The surface this binder covered was mostly a stretch of β-strands, where hydrophobic side chains and histidines lay among charged residues. Loops added a tryptophan in one place and a cluster of arginines in another.

The target was Ankyrin, possibly a single domain of it: MIEIGHRAAALQGRTPGSPPSGTPPFHGAFEAHLTVRDEAPADPDARDRVAAGLELHAAARGLKWVHILLERGSTPSQPMLTLHGSGSAGQMRERAAAEAAELRAAGFEVVRTKIETTPWADGVPVTDAAAAALGPAYYFEHHIKLLLDRTTPGAPSALTGLADLAGPHAAHLSRNARRVRADGREERFVTQRCRAVGRDTAERRLAALLDALRAAEHDIASVEREFVVHDSDGTLDDGWIDETAAYGAGAAT

The starting design was a minibinder of 67 residues: MTDEEILEAFEEFLKIKDKGYERKGYPPEEYNTPRKLEIRFEDFLEDLKNGKTFEELASFYSFDDFF

In silico complex, binder last:
């Protein structure tokens, strides 16, 4: 097989949005999340200090922060500082690194940097072949916000049923710990990952998940579509989304 | 606030949210679905009743935080 020649020909014939391996090719609008260690699964006072400290730091930097709770996994509590920027993915990585340094100087342990753009940004693969050429470090991620009636203590079957519905679609549940609705309804996110596939396939998989959610009569409040261009430590999500069970061996790392 | 004032404020709120979507790089057809608009309006009205200011309500990150 002429694998070296195939890669060279692909690079020579590619549009500006399909750059060589090892170069961050993406241009557009970006969002970065800097996850800090939540020190206190067993100490509520230390946990409160991390949240209070991050609130003050975010305000001082003019930045947003969120606190995502994964429904399961090895690191369910993920408080994050959020940044926005425009330009190249490389410029966004430099800005994220600078803000991570500011967090560390303020006493936080930064454990993950994720950088995301939309599926329509320059460089995002449309076809599965283009996605395969980028490799498994890049993936689509969809966040589907559901409005749920207030759950009754001791009635866990609604979330279990939702998680069972999501699993075949390479998806699982999370929530924003800072979001409290005035109307008493609860928000949950169904987060889907589509790795090693292009935008066309990712959109078909999203449509299938949305159809399943609608068939189960869930109230879909919004859909956010992202393409992850940098993830410094995907193992933070170990035990959360099972990508291999949903689509077989396509998620080999 | 009168009904007209509320609708005018909501229209300005939507313009600010549209700028947020534009900043994220979304194409215009993805800014607002009918259901998203309904929920945004319900939340907008409820927050006004609870004394939130327009600036607080127009914050890009307060309504669509996924993270």

All structures here were computer models, and each effect on binding was predicted from them rather than measured. Each mutant was built on, and compared with, the best design so far, which I'll call the baseline.

We began with Y61N, which was predicted to destabilize the complex severely. In the binder's tail, Tyr61 had rested against target His84; with asparagine there, the binder could not be placed reliably. Losing the ring contact may have mattered, but there was no trustworthy new interface to inspect.

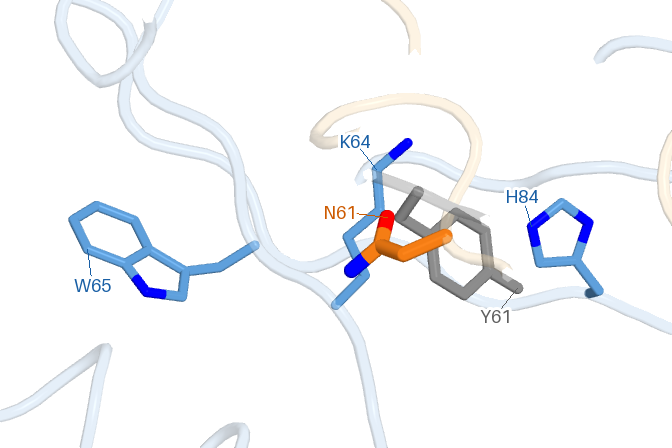
Y61N, laid onto the earlier pose near target Lys64, Trp65 and His84, with the old side chain gray, the new one orange and target residues blue. These views use one predicted model apiece and draw its polar contacts as dashes; a bond that most other predictions lack is treated as absent in the text.

D64S was also predicted to destabilize the complex. The tail's Asp64 had grazed target Lys145, whereas serine brushed Glu31, His143, Glu224 and Glu226. The binder shifted and, despite new tail contacts, its Lys24 lost a salt bridge to target Glu31.

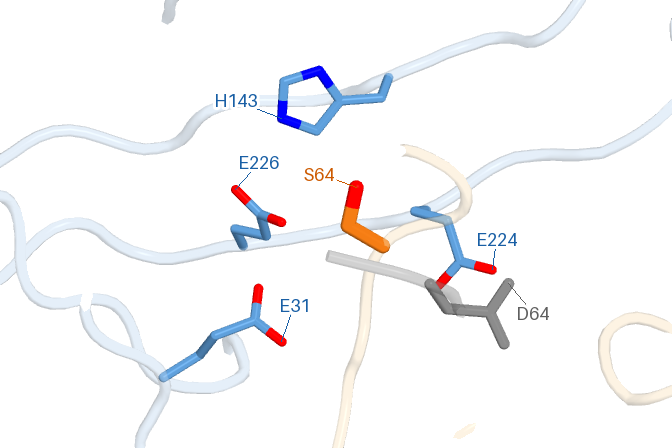
D64S by target Glu31, His143, Glu224 and Glu226, with the old binder laid onto the new pose.

Next came E30K, K36Q, F60Y and Y61N, together predicted to stabilize the complex greatly. In the binder's first loop, Glu30 had paired with target Arg225. Lysine kept the contact with target Trp120 and paired with Glu203 instead, although it lay against the positive Arg225. On the binder's second helix, Gln36 touched target Ala221 as well as Ser222. Neither Tyr60 nor Asn61 held a steady contact, and binder Lys24 again lost target Glu31, so both that bridge and Tyr61 were dispensable here. No single substitution could take the credit, and all four entered the baseline.

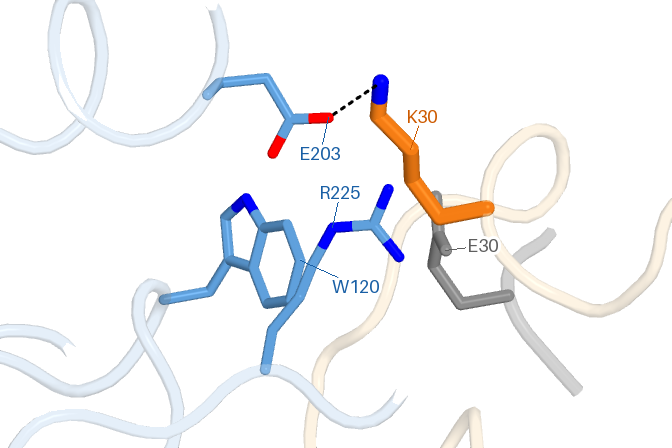
E30K with target Trp120, Glu203 and Arg225.

For K24R, E46D, S62G and F67E, the prediction was a strongly destabilized complex. Arg24 preserved lysine's contacts with target Thr118 and Glu224, and Gly62 stayed marginal. The shorter Asp46 hardly reached target Ala182, while Glu67 traded phenylalanine's light contacts around target His33 and His143 for others near Lys145. Replacing a ring with a charge was one possible cost.

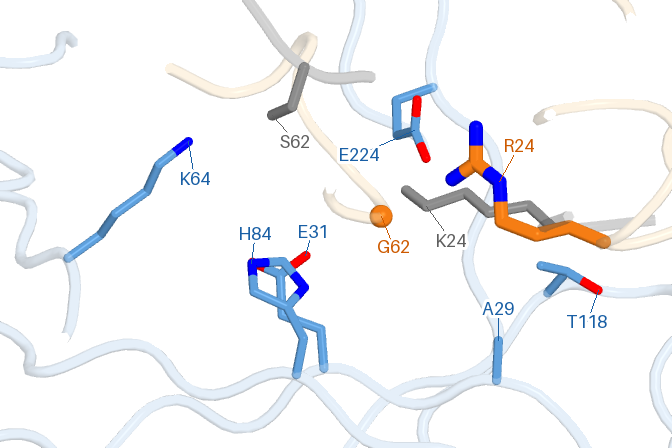
K24R and S62G with target Ala29, Glu31, Lys64, His84, Thr118 and Glu224.

E29G, K30E, D64S and F66L left predicted stability about the same, so the baseline stayed. Binder positions 29 and 64 made little or no contact, and Glu30 gave up lysine's interactions. Leu66 retained phenylalanine's packing against target His143 and Phe189 and added Ile68. Another hydrophobic residue could apparently serve there, though gains and losses may have cancelled.

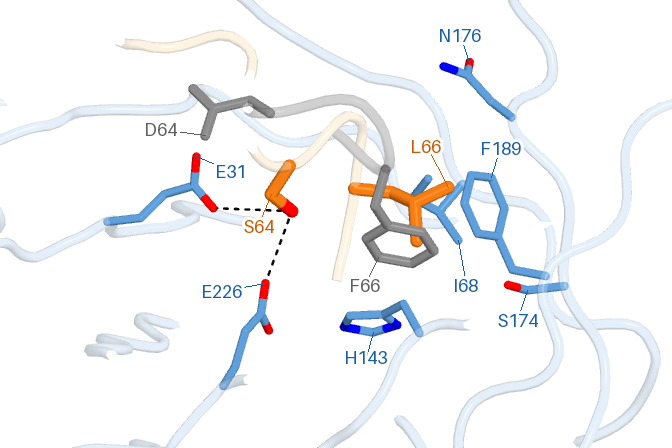
F66L and D64S with target residues including Glu31, Ile68, His143, Phe189 and Glu226.

A mutant carrying R35L, D64E, F66E and F67W was predicted to destabilize the complex sharply. Leu35 lost arginine's salt bridge to target Asp219, and Glu66 left target His143 and Phe189 for Lys145 and Asn176. Trp67 took over that aromatic patch, and Glu64 made a backbone hydrogen bond with target Lys64. But the binder moved, separating its Lys24 from target Thr118 and its Lys30 from target Glu203. Gains at the tail seemingly could not repay losses elsewhere.

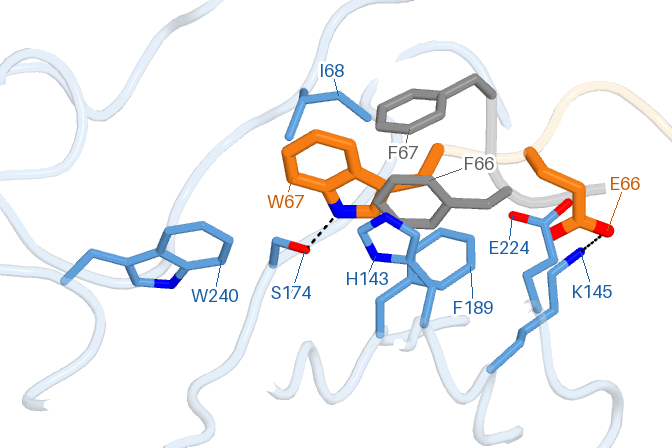
F67W and F66E with target residues including Ile68, His143, Lys145, Phe189 and Trp240.

D64N made no appreciable difference to predicted stability and was not kept. Aspartate had lacked a steady partner, while asparagine packed against and hydrogen-bonded to target His84 in a shifted pose. Extra contacts did not automatically make a better design.

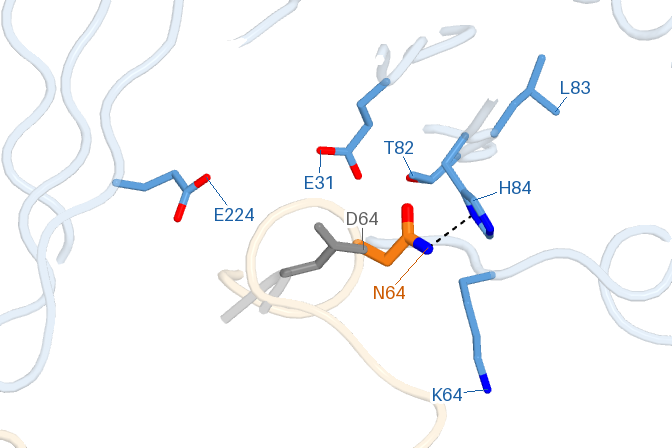
D64N with target residues including Glu31, Lys64 and His84.

Y26F was predicted to destabilize the complex drastically. The binder's Tyr26 had laid its ring against target Trp120 and Arg225 and hydrogen-bonded to the Arg225 backbone. Phenylalanine lacks only the hydroxyl, yet no dependable binding arrangement emerged, suggesting that this bond helped to position the loop.

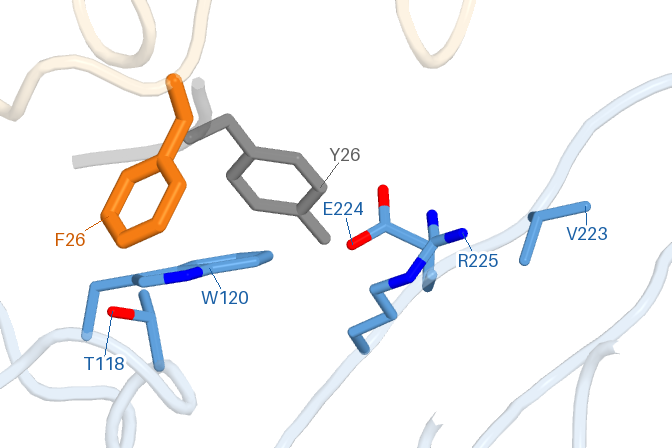
Y26F, laid onto the earlier pose, with target Thr118, Trp120, Val223, Glu224 and Arg225.

Combining Y26R, K30R, E42D and N50L gave a large predicted destabilization too. Arg26 still touched target Trp120 and paired with Glu224, but the bond to the Arg225 backbone was gone. Arg30 kept none of lysine's contacts, while binder positions 42 and 50 were peripheral before and after. Charge pairing seemed a poor replacement for tyrosine's geometry.

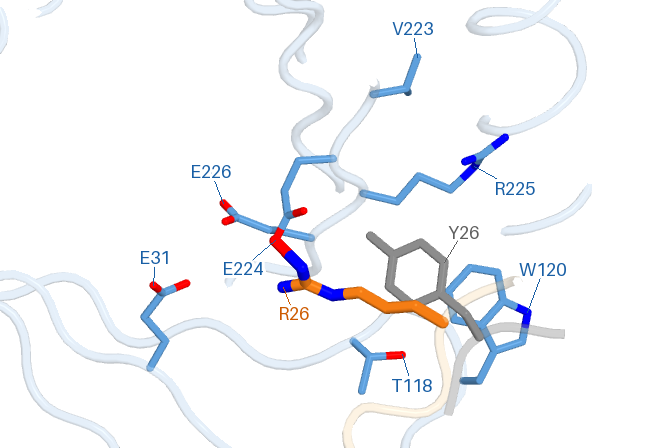
Y26R with target residues including Trp120, Glu224 and Arg225.

E46D alone was predicted to be roughly neutral, and the baseline stood. Binder Glu46 had leaned on target Ala182; aspartate, in a shifted pose, sat near the similarly charged Asp183. That tolerance suggested E46D had not, by itself, sunk the earlier mutant containing it.

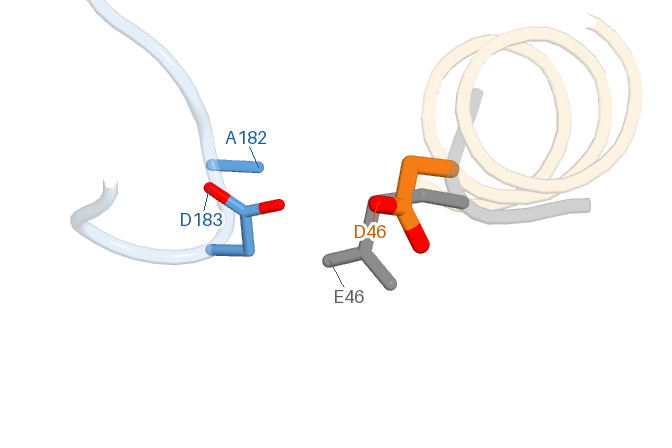
E46D with target Ala182 and Asp183.

With D43Q, the complex was predicted to be destabilized. The binder's Asp43 had formed a salt bridge with target Arg181, and glutamine offered a hydrogen bond to Arg179 instead. Although binder Phe66 gained packing, the target's arginine-rich loop probably preferred a negative charge to a neutral amide.

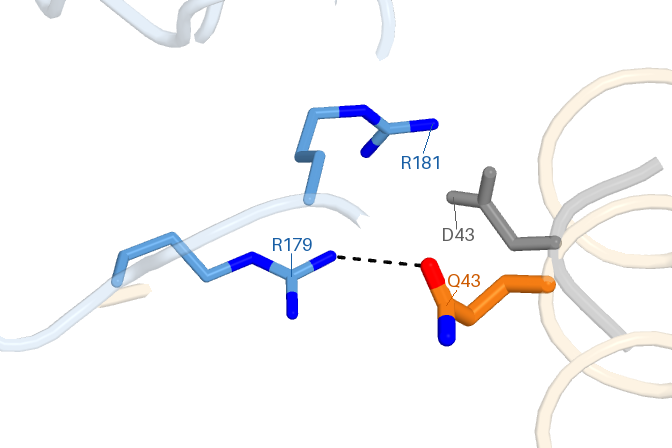
D43Q with target Arg179 and Arg181.

R40Q, one helical turn away, was predicted to stabilize the complex. Arginine had found no lasting partner, whereas glutamine hydrogen-bonded to the backbone of target Ala221. An amide suits the exposed backbone of a strand, which plausibly outweighed binder Asp43 now lying near the negative Glu187 of the target. Gln40 joined the baseline.

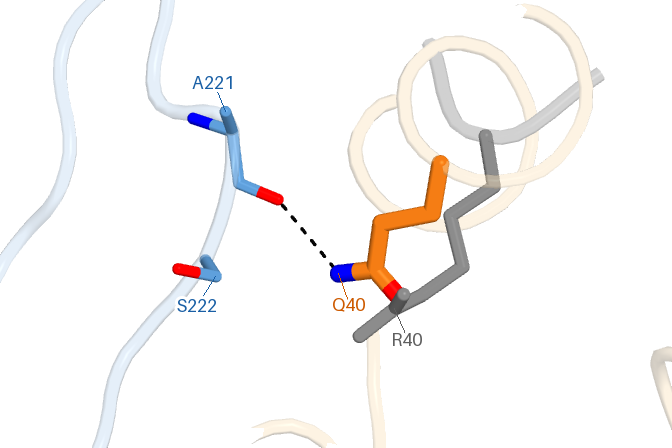
R40Q with target Ala221 and Ser222.

R35K, Q40R, F63N and F66Y were predicted to destabilize the complex heavily. Lys35 kept the bridge to target Asp219, and Tyr66 kept its aromatic partners while adding hydrogen bonds. However, Arg40 surrendered the bond to target Ala221, Asn63 lost phenylalanine's packing against target Glu224, and binder Asp43 parted from target Arg179. Those losses looked the likelier cause.

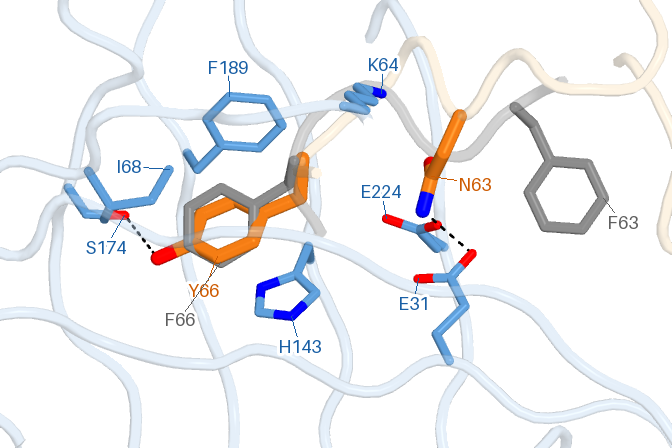
F66Y and F63N with target residues including Lys64, His143, Ser174, Phe189 and Glu224.

A large predicted destabilization also followed K30E, Q36M, D64S and F66L. Glu30 regained target Arg225 but faced the negative Glu203. Met36 exchanged target Ile220 for Val223, and Ser64 left target Glu31 to hydrogen-bond with Glu224 and Glu226. The pose shifted, Leu66 missed target His143 and Phe189, and binder Gln40 lost its backbone partner. Three of these substitutions had been tolerated together before, pointing to Met36 or the changed background.

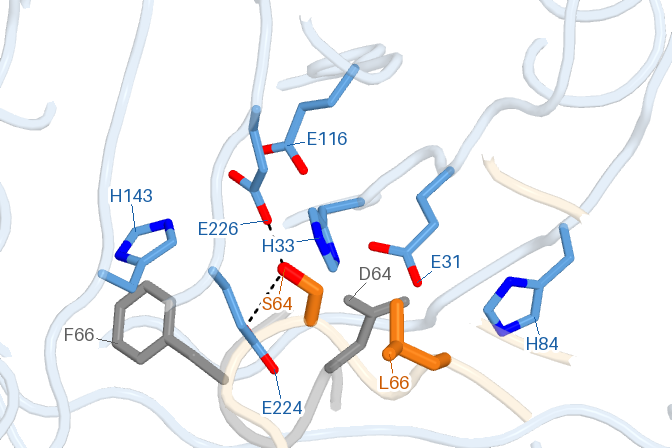
D64S and F66L with target residues including Glu31, His143, Glu224 and Glu226.

P27A was predicted to destabilize the complex profoundly. The binder's Pro27 had sat against target Trp120, and alanine made no steady contact. Binder Lys30 also lost target Trp120 and Glu203, so proline's rigid ring probably both supplied packing and held the loop in shape.

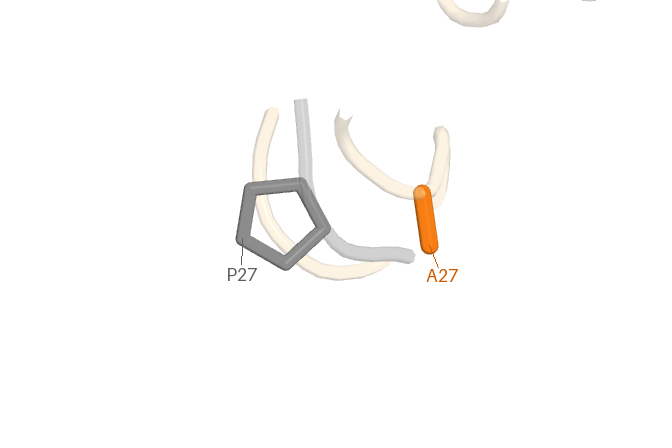
P27A, with the old binder laid onto the new pose and no target residue near enough to draw.

F67H left the complex about as stable in prediction and was not carried forward. The binder's terminal phenylalanine had contacted target His33, Ile68, Met80 and His143, while histidine only skimmed Asn176 and Arg179. The contacts did not explain why so much packing could go so cheaply.

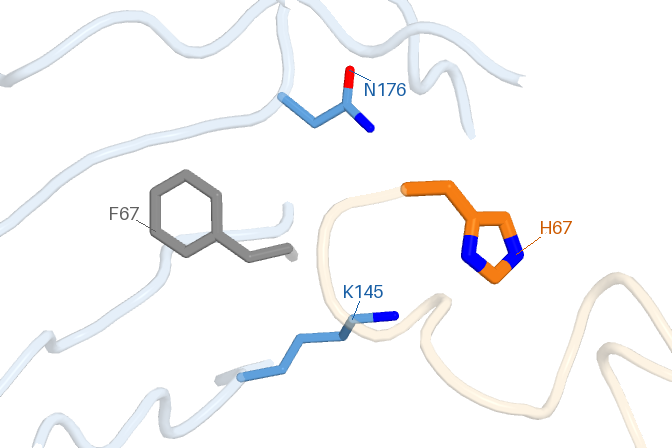
F67H by target Lys145 and Asn176, with the old binder laid onto the new pose.

R35F, Q36W, I39L and F67W were predicted to destabilize the complex greatly, leaving no credible placement for the binder. Its Arg35 had paired with target Asp219, Gln36 had lain along target Ile220 to Ser222, and Ile39 had met target Leu147 and Ala221. Bulky rings may have spoiled the helix's fit, though the individual effects could not be separated.

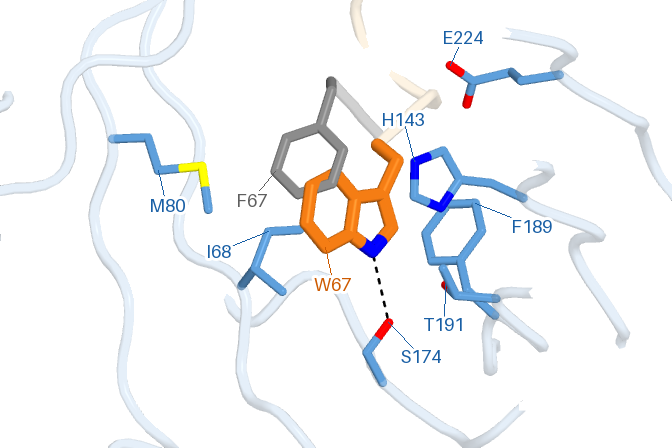
F67W with target residues including Ile68, Met80, His143 and Phe189.

D64S, tried alone on this baseline, was predicted to change stability very little and was not kept. Aspartate had pressed against the like-charged target Glu31. Serine made a backbone hydrogen bond there and bonded to target Glu226, while binder Phe67 lost target His143. The same substitution had hurt the starting design, so its effect evidently depended on context.

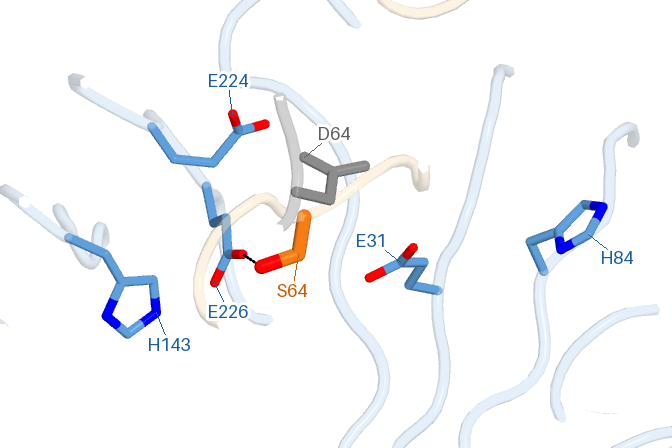
D64S with target Glu31, His84, His143, Glu224 and Glu226.

The best design overall therefore carried E30K, K36Q, R40Q, F60Y and Y61N. It was predicted to form a far more stable complex than the starting design, and its interface was modelled with confidence.

Its sequence was: MTDEEILEAFEEFLKIKDKGYERKGYPPEKYNTPRQLEIQFEDFLEDLKNGKTFEELASYNSFDDFF

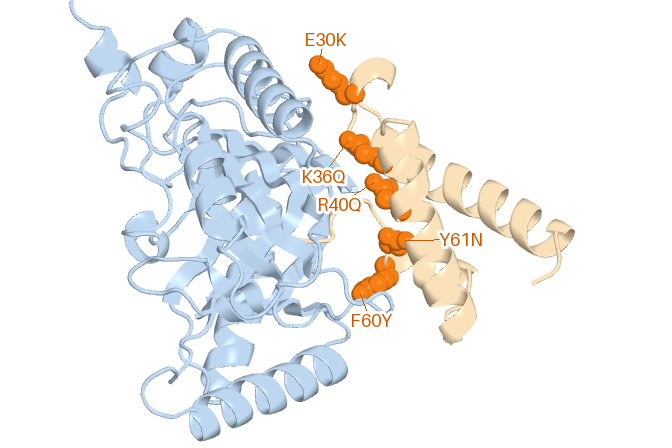
The whole final complex, with the target pale blue, the binder pale orange and side chains that differ from the start as orange spheres.

So what did this target want? In the binder's first loop, the predictions favored Tyr26, with its bond to the target's Arg225 backbone, and Pro27 against target Trp120. Lysines at binder positions 24 and 30 met target Glu224 and Glu203, though neither was tested alone. Along the second helix, the predictions favored an amide at 40 for the target's Ala221 backbone and an acid at 43 for its Arg179 and Arg181. Binder Arg35, Gln36 and Ile39 completed that face, on less direct evidence.

In the tail, the favored designs kept a hydrophobic residue at 66 against target His143 and Phe189, while positions 64 and 67 tolerated some changes. The predictions argued against removing the hydroxyl at 26, the proline at 27 or the charge at 43 and, more tentatively, against bulky hydrophobic residues at 35 and 36 or acids at 66 and 67.